# An antibody Fv against an Apibacter DUF433 protein

The target was a DUF433 domain-containing protein from Apibacter, possibly represented here by a single domain. The site combined loops near its N-terminus with a helical region further along the chain, and presented both hydrophobic and polar side chains.

Target sequence: MNIKIKEEYISTIIGYNGSALPLGKRNNEELIILAEIAHNSNSEMLKNFFEEFPSIEEIKEFKAQDFIQKVKNVRSTKKKSQS

Starting Fv: VH: DVQLQESGPSLVKPSQTLSLTCSVTGDSVTKGFWSWIRKFPGNRLEYMGYVRKKDGSFYNPSLKSRISITRDTSKNQYYLDLNSVTTEDTATYYCANNNPKYWGQGTLVTVSA VL: DIVLTQSPATLSVTPGNSVSLSCRASQSVFGFLHWYQQKSHESPRLLIKFGTFRDSGIPSRFSGSGSGTDFTLSINSVETEDFGMYFCQQVLSDPQTFGGGTKLEIK

A model of the two together, with the target as the first chain:
Amino acid sequence: MNIKIKEEYISTIIGYNGSALPLGKRNNEELIILAEIAHNSNSEMLKNFFEEFPSIEEIKEFKAQDFIQKVKNVRSTKKKSQS
Amino acid sequence: DVQLQESGPSLVKPSQTLSLTCSVTGDSVTKGFWSWIRKFPGNRLEYMGYVRKKDGSFYNPSLKSRISITRDTSKNQYYLDLNSVTTEDTATYYCANNNPKYWGQGTLVTVSA
Amino acid sequence: DIVLTQSPATLSVTPGNSVSLSCRASQSVFGFLHWYQQKSHESPRLLIKFGTFRDSGIPSRFSGSGSGTDFTLSINSVETEDFGMYFCQQVLSDPQTFGGGTKLEIK
């Protein structure tokens, strides 16, 4: 899943998720939070920040893959420290 | 240097349709968001709605489907139509872009018999 | 609809002094809030976008703070040209909504 902010908004700073960073400096997890806010508010203006606004299903897929990757990383770290 | 200017009647009778034009210079109505906002006597502002690209519109539900916002890209204009007006629709009407940052000067429309 | 409550309704100040204007949202708007100035017989002028960011050309004596539900517009060393109405607007949720305004007047 490739989350891209429109060029005209990459320098836009909005405070959410506990920080105030330009949208172009936010990681994918933070941009997905913004997309969730946009879905929940049903705001075309917020959706307009994105080059391709992710669907609810695409957001669910991202969260599922992110959780799987985090579980793999925890298991890998524990294996290294015990060995 | 974006400029917006409202034009249309200053007096409309109850039950008629209020029709306003916003003429835009310095930017194209084919991109971004193009809004109508009104200010009632007593300084209450109401966001009426916007048009963006041909398939993207929003109308405030408070207007109960009486509102239509359209555009003519060849004239670089966009329009407000408000049907079945009453005296409660008396307000200063503004056209505005995006955030909005650029506003027209506003036009007072009085609805009176 | 998200209700924005501005206080005080009227604020009297002597030029040179500083003031703070409040906007409180009925639910979190995160950082999706704008501030406007409107003088008599003029259209609104965007001052602060997204809670804290001055629009281009806005004097540095204007600043915005807050997020979530509580927002503040501050004017350091008020000048005579600053008197007029101030409105906040939430741009998170459609329909976008405005506060009732604060009138800044000379004391």

All structures and changes in binding described here were computed, and none was measured. Residues were numbered sequentially along each chain, not by an antibody numbering scheme, and binder residues are marked VH or VL. Each trial was built on and compared with the current lead, initially the starting Fv.

## The VL aromatics and CDR-L3

Trial 1 combined VL F32M and VL L92S, which were predicted to strongly disfavor complex formation relative to the current lead. VL F32, in CDR-L1, had packed against target I14 and L46. VL L92, in CDR-L3, had rested on target S41 and made backbone hydrogen bonds to target S41 and S43. The variant could not be placed reliably, but trading a rigid ring for a flexible chain and shortening the leucine may both have cost packing.

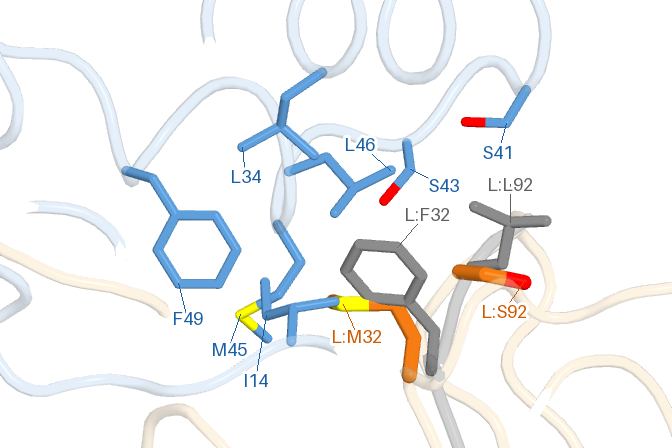
VL F32M and L92S near target I14, S41, S43 and L46, with old side chains gray, new ones orange and target residues blue. Dashes in these pictures mark polar contacts in a single prediction; only those that persist from model to model count as bonds in the text.

Trial 2, VL F32D with VL D94I, gave a large predicted affinity loss. VL D94 had only grazed target residues 41 to 44. No dependable binding geometry emerged, although the cost of burying a carboxylate where VL F32 had met two aliphatic side chains was a plausible cause.

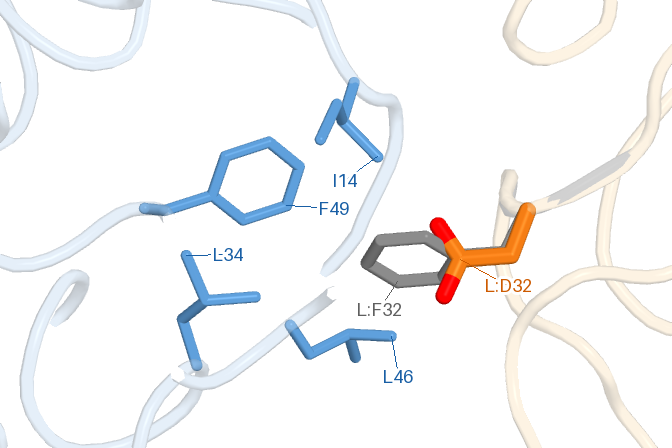
VL F32D, overlaid on the earlier design's pose, near target I14, L34, L46 and F49.

In trial 3, with VH Y50D, VL F30Y and VL F53W, the modelled hold on the target was much weaker. The original rings had packed on target E44, I37 and I13, respectively. An aspartate at VH 50 might repel target E44, while both VL replacements added bulk. With the variant's orientation uncertain, these effects could not be separated.

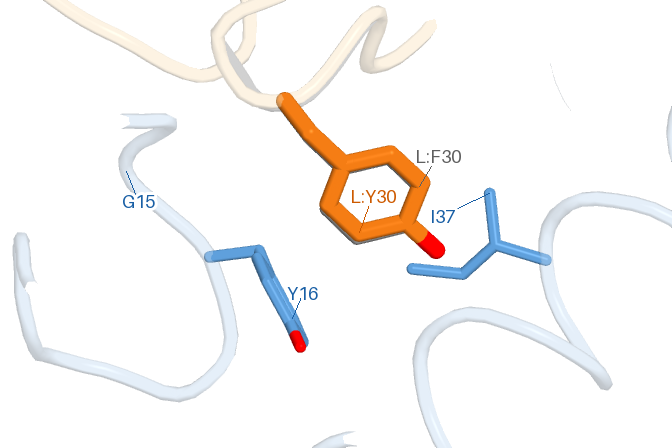
VL F30Y, overlaid on the earlier design's pose, near target G15, Y16 and I37.

## The VH loops and neighboring VL contacts

Trial 4 introduced VH F33I, VH N99W and VL L92V, which together were predicted to disfavor complex formation. VH F33, in CDR-H1, had spanned target E44, M45 and N48, whereas VH N99, in CDR-H3, had just brushed target M45. New contacts could not be assigned with confidence. Isoleucine and valine, both branched close to the backbone, may have covered less of the target than the residues they replaced.

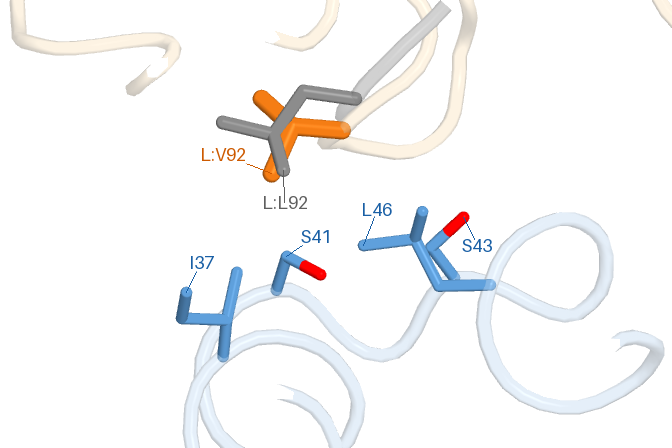
VL L92V near target I37, S41, S43 and L46.

Trial 5 paired VH N99F with VL F32W and produced a large loss of predicted affinity. Both replacements added bulk, one beside target M45 and the other against target I14 and L46. Crowding was possible, but the model settled on no clear arrangement in which to check it.

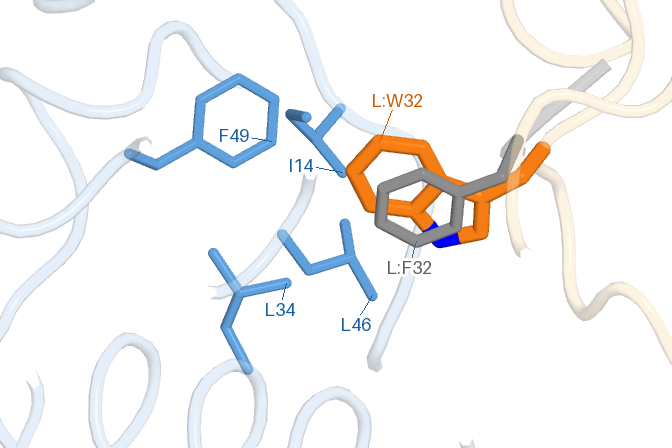
VL F32W near target I14, L34, L46 and F49.

With VH R52N, VH K53N and VL Q96S in trial 6, the computed hold was far weaker. VH R52, in CDR-H2, had formed a salt bridge with target E44 and a hydrogen bond to target N48, despite lying near the like charge of target K6. VH K53 had made no steady contact, and VL Q96 had only skimmed target M45. The variant's placement was unresolved, but losing the arginine's charge and reach seemed the likeliest explanation.

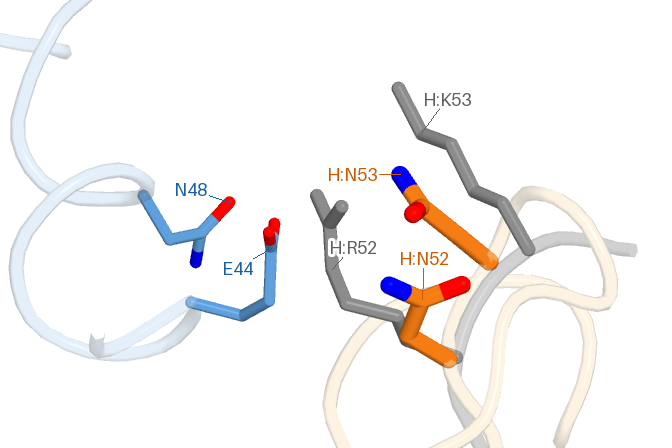
VH R52N and K53N, overlaid on the earlier design's pose, near target E44 and N48.

Trial 7 combined VH F33N, VL F32I and VL L92E, and was predicted to disfavor complex formation heavily. It removed the rings lying on target M45 and on target I14 and L46, and substituted a charge for the leucine at target S41. No credible complex was obtained, possibly because so much nonpolar surface had gone at once.

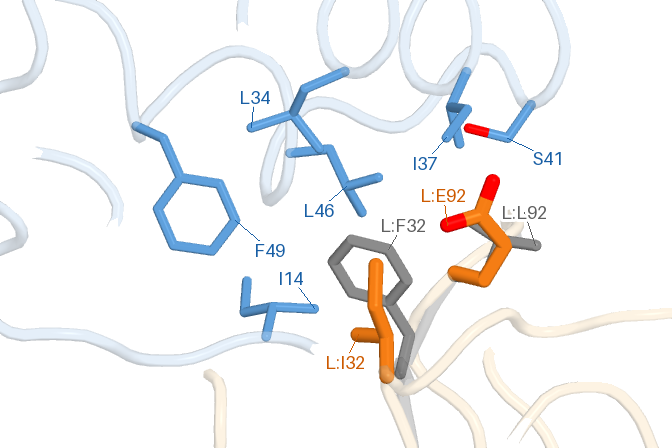
VL F32I and L92E, overlaid on the earlier design's pose, near target I14, I37, S41 and L46.

Trial 8, comprising VH Y50K, VH N98D and VL F50Y, showed a steep predicted affinity loss. VH Y50 had packed on target E44, VH N98 had lightly touched target M45, and VL F50, in CDR-L2, had covered target T12 and I14. Although lysine could in principle pair with target E44, the binding mode was left undefined, and the contacts did not identify a cause.

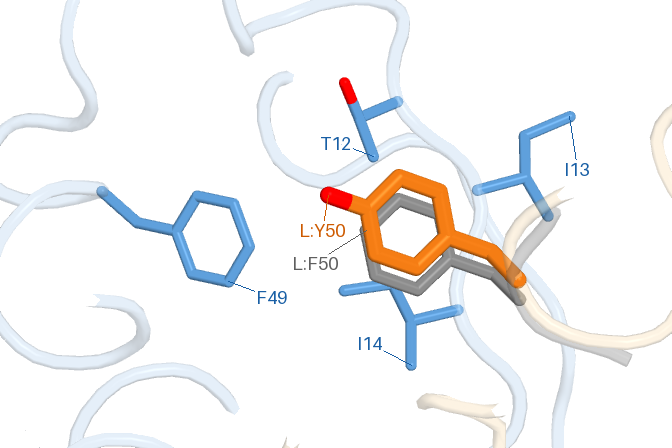
VL F50Y, overlaid on the earlier design's pose, near target T12, I13, I14 and F49.

## Contacts around the target's helical region

In trial 9, with VL F32R and VL D94A, the predicted hold was much weaker. Alanine removed an acid that had made only marginal contact, while arginine brought a positive charge to target I14 and L46. The variant lacked a reliable fit. Taken with trial 2, this suggested that the patch suited neither sign of charge, though VL D94 had changed both times.

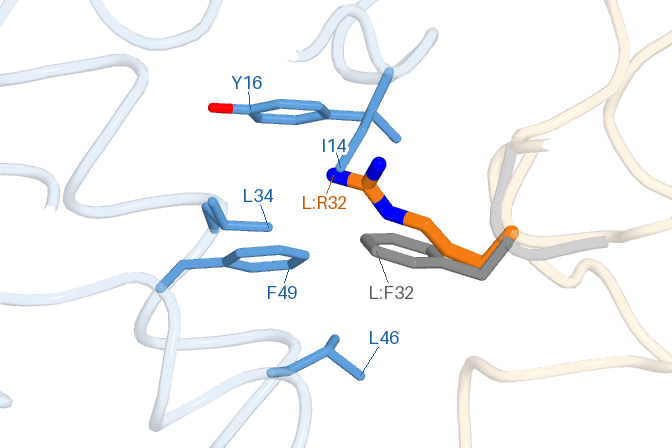
VL F32R, overlaid on the earlier design's pose, near target I14, Y16, L34 and L46.

Trial 10 brought together VH F33H, VH N99F and VL L92S, which were computed to disfavor complex formation markedly. Histidine kept a ring over target E44, M45 and N48, but a smaller and more polar one. The resulting interface was too uncertain to interpret, and the other two replacements had each appeared in an earlier losing variant.

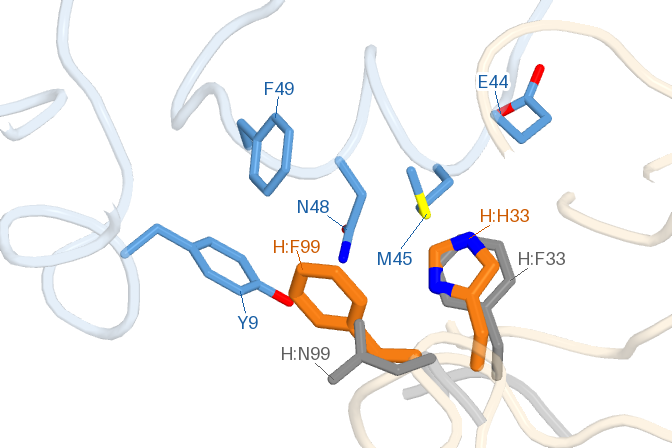
VH F33H and N99F near target Y9, E44, M45, N48 and F49.

Trial 11, VH Y50F with VL F32V, gave a predicted affinity loss. The first replacement removed only a hydroxyl from the ring on target E44, whereas the second greatly shortened the side chain facing target I14 and L46. Although no firm pose was found, the result suggested that hydrophobicity at VL 32 was insufficient without phenylalanine's size and shape.

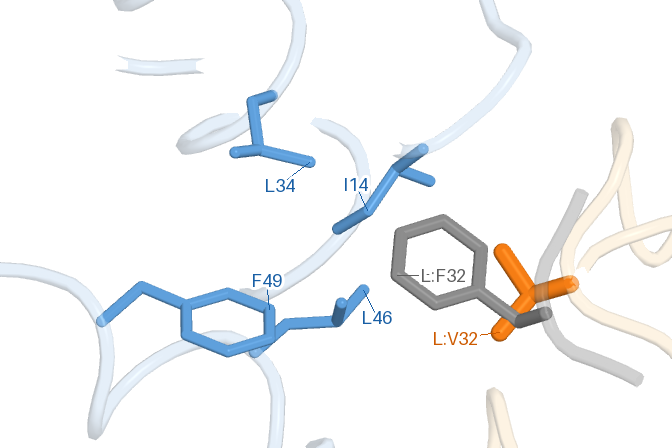
VL F32V near target I14, L34, L46 and F49.

In trial 12, with VH Y50D, VL L92S and VL S93A, the modelled hold was considerably weaker. VL S93 had scarcely met target S41, so the more likely causes were an acid beside target E44 and the loss of leucine packing on target S41. The variant's own contacts could not be established.

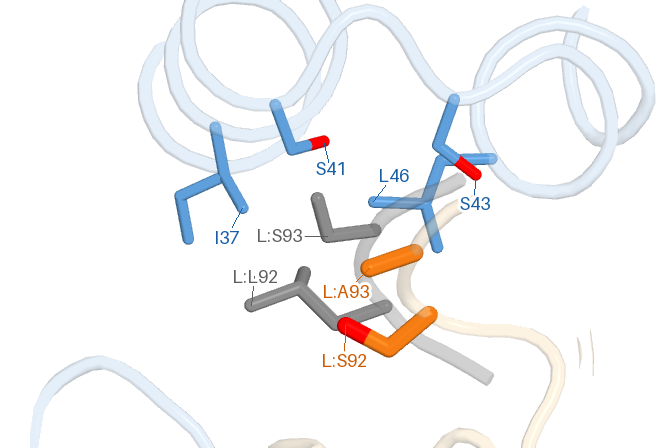
VL L92S and S93A near target I37, S41, S43 and L46.

## CDR-H3 and the VL 32 patch

Trial 13 introduced VH G56R, VH P100F and VH K101Q, which were predicted to strongly favor complex formation. None of the original residues had contacted the target steadily. The new VH F100, in CDR-H3, made light contact with target M45, and VH Y50 gained packing on the same methionine, while VH R56 and VH Q101 made no lasting contact.

Aromatic rings suit methionine's flexible, polarizable side chain, so better enclosure of target M45 may have contributed. Removing proline may also have let the loop adjust. The new contacts were modest for so large a change, and no replacement was tested alone. All three were carried forward in the current lead.

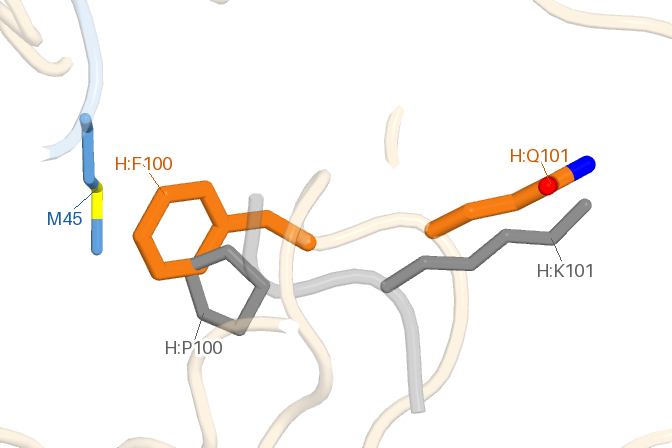
VH P100F and K101Q near target M45.

Trial 14, VL F32R with VL D94S, produced a large predicted affinity loss. In the current lead, VL F32 packed on target L34 as well as I14 and L46, while VL D94 only grazed target S43 and E44. As in trial 9, the variant could not be positioned convincingly, consistent with a charge being poorly suited to this aliphatic patch.

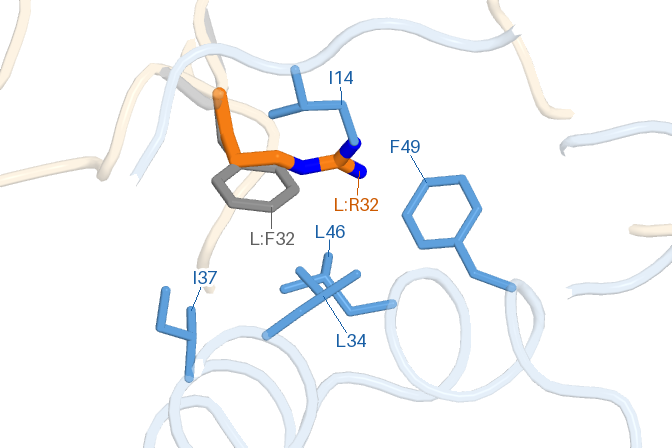
VL F32R, overlaid on the earlier design's pose, near target I14, L34, I37 and L46.

## CDR-L1 and the target's N-terminal loop

In trial 15, with VL G31P and VL F53S, the predicted hold was stronger. VL G31 had made a backbone-to-backbone hydrogen bond with target G15. Proline cannot donate such a bond, but its ring packed across target I14, G15 and Y16. Meanwhile, VL S53 kept only slight contact with target I13, and VL F30 lost its packing on target I37.

The proline's added surface, and perhaps a stiffer CDR-L1, may have outweighed these losses, although its effect was not isolated. Both replacements were carried forward in the current lead.

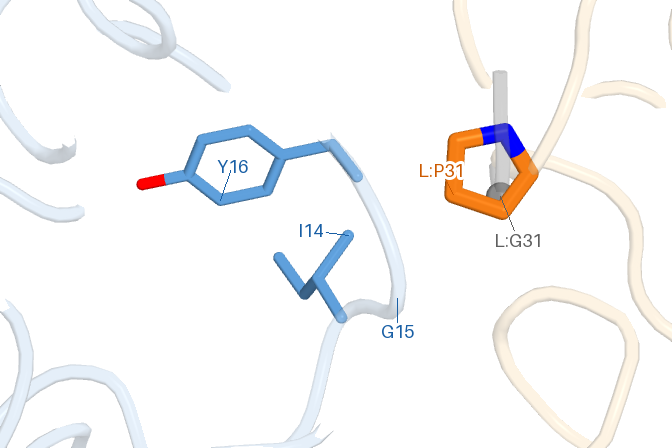
VL G31P near target I14, G15 and Y16.

Trial 16 combined VH T30S, VL F30Y and VL L92V, which were predicted to strongly disfavor complex formation. VH 30 had no steady contact before or after. Where VL F30 had only brushed target G15, tyrosine formed a hydrogen bond to that residue's backbone. However, VL P31 lost its packing on target I14, and VL V92 kept the backbone hydrogen bond to target S41 without packing on it. The added bond apparently did not compensate for the looser fit.

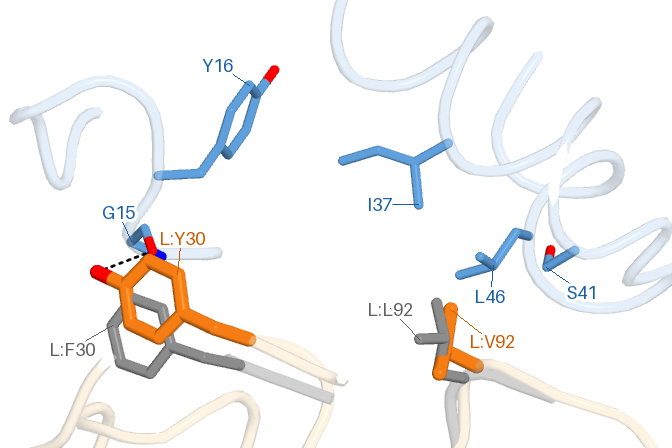
VL L92V and F30Y near target G15, Y16, I37, S41 and L46.

Trial 17, comprising VL F30Y, VL L92V and VL S93T, also gave a large predicted affinity loss. VL Y30 again hydrogen-bonded to the backbone of target G15, and VL T93 touched target S41 as lightly as serine had. VL V92 lost both the packing and the hydrogen bond at target S41, merely grazing target I37, S41, S43 and L46. Valine's shorter reach was a plausible cause, but trials 16 and 17 both also contained VL F30Y.

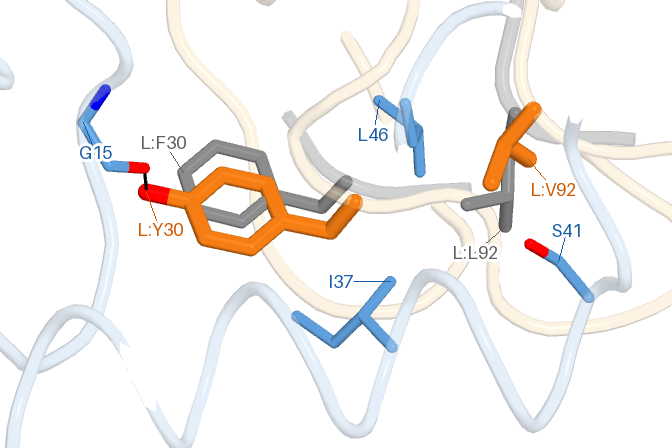
VL L92V and F30Y near target G15, I37, S41 and L46.

## Interface requirements

The best design overall came from trial 15 and carried VH G56R, P100F and K101Q with VL G31P and F53S. It was predicted to bind far better than the starting Fv, with moderate confidence in the modelled interface.

Final Fv: VH: DVQLQESGPSLVKPSQTLSLTCSVTGDSVTKGFWSWIRKFPGNRLEYMGYVRKKDRSFYNPSLKSRISITRDTSKNQYYLDLNSVTTEDTATYYCANNNFQYWGQGTLVTVSA VL: DIVLTQSPATLSVTPGNSVSLSCRASQSVFPFLHWYQQKSHESPRLLIKFGTSRDSGIPSRFSGSGSGTDFTLSINSVETEDFGMYFCQQVLSDPQTFGGGTKLEIK

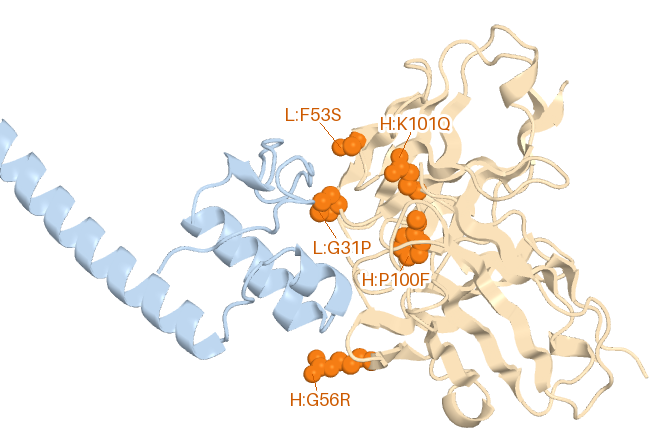
The whole final complex, with the target pale blue, the binder pale orange and side chains differing from the start as orange spheres.

The predictions favored close nonpolar packing on two parts of the target. At the first, VL F32 lay against target I14, L34, I37 and L46, flanked by VL F50 on target T12 and I14 and by the compact ring of VL P31 on target residues 14 to 16. At the second, the aromatic rings of VH F33, Y50 and F100 gathered around target M45.

Beside these patches, the predictions favored leucine at VL 92, with packing and a backbone hydrogen bond at target S41, and arginine at VH 52 to pair with target E44. VH N98 also hydrogen-bonded to target Y9 in the final model. A large ring at VL 53 appeared dispensable, at least alongside VL P31.

The predictions argued against replacing VL F32 with charged, aliphatic or larger residues, shortening or charging VL L92, removing the phenyl ring of VH F33, or placing an acid at VH 50. They also gave no support to tyrosine at VL 30, despite its extra hydrogen bond. Because every trial changed several residues, these preferences remained inferences from combinations.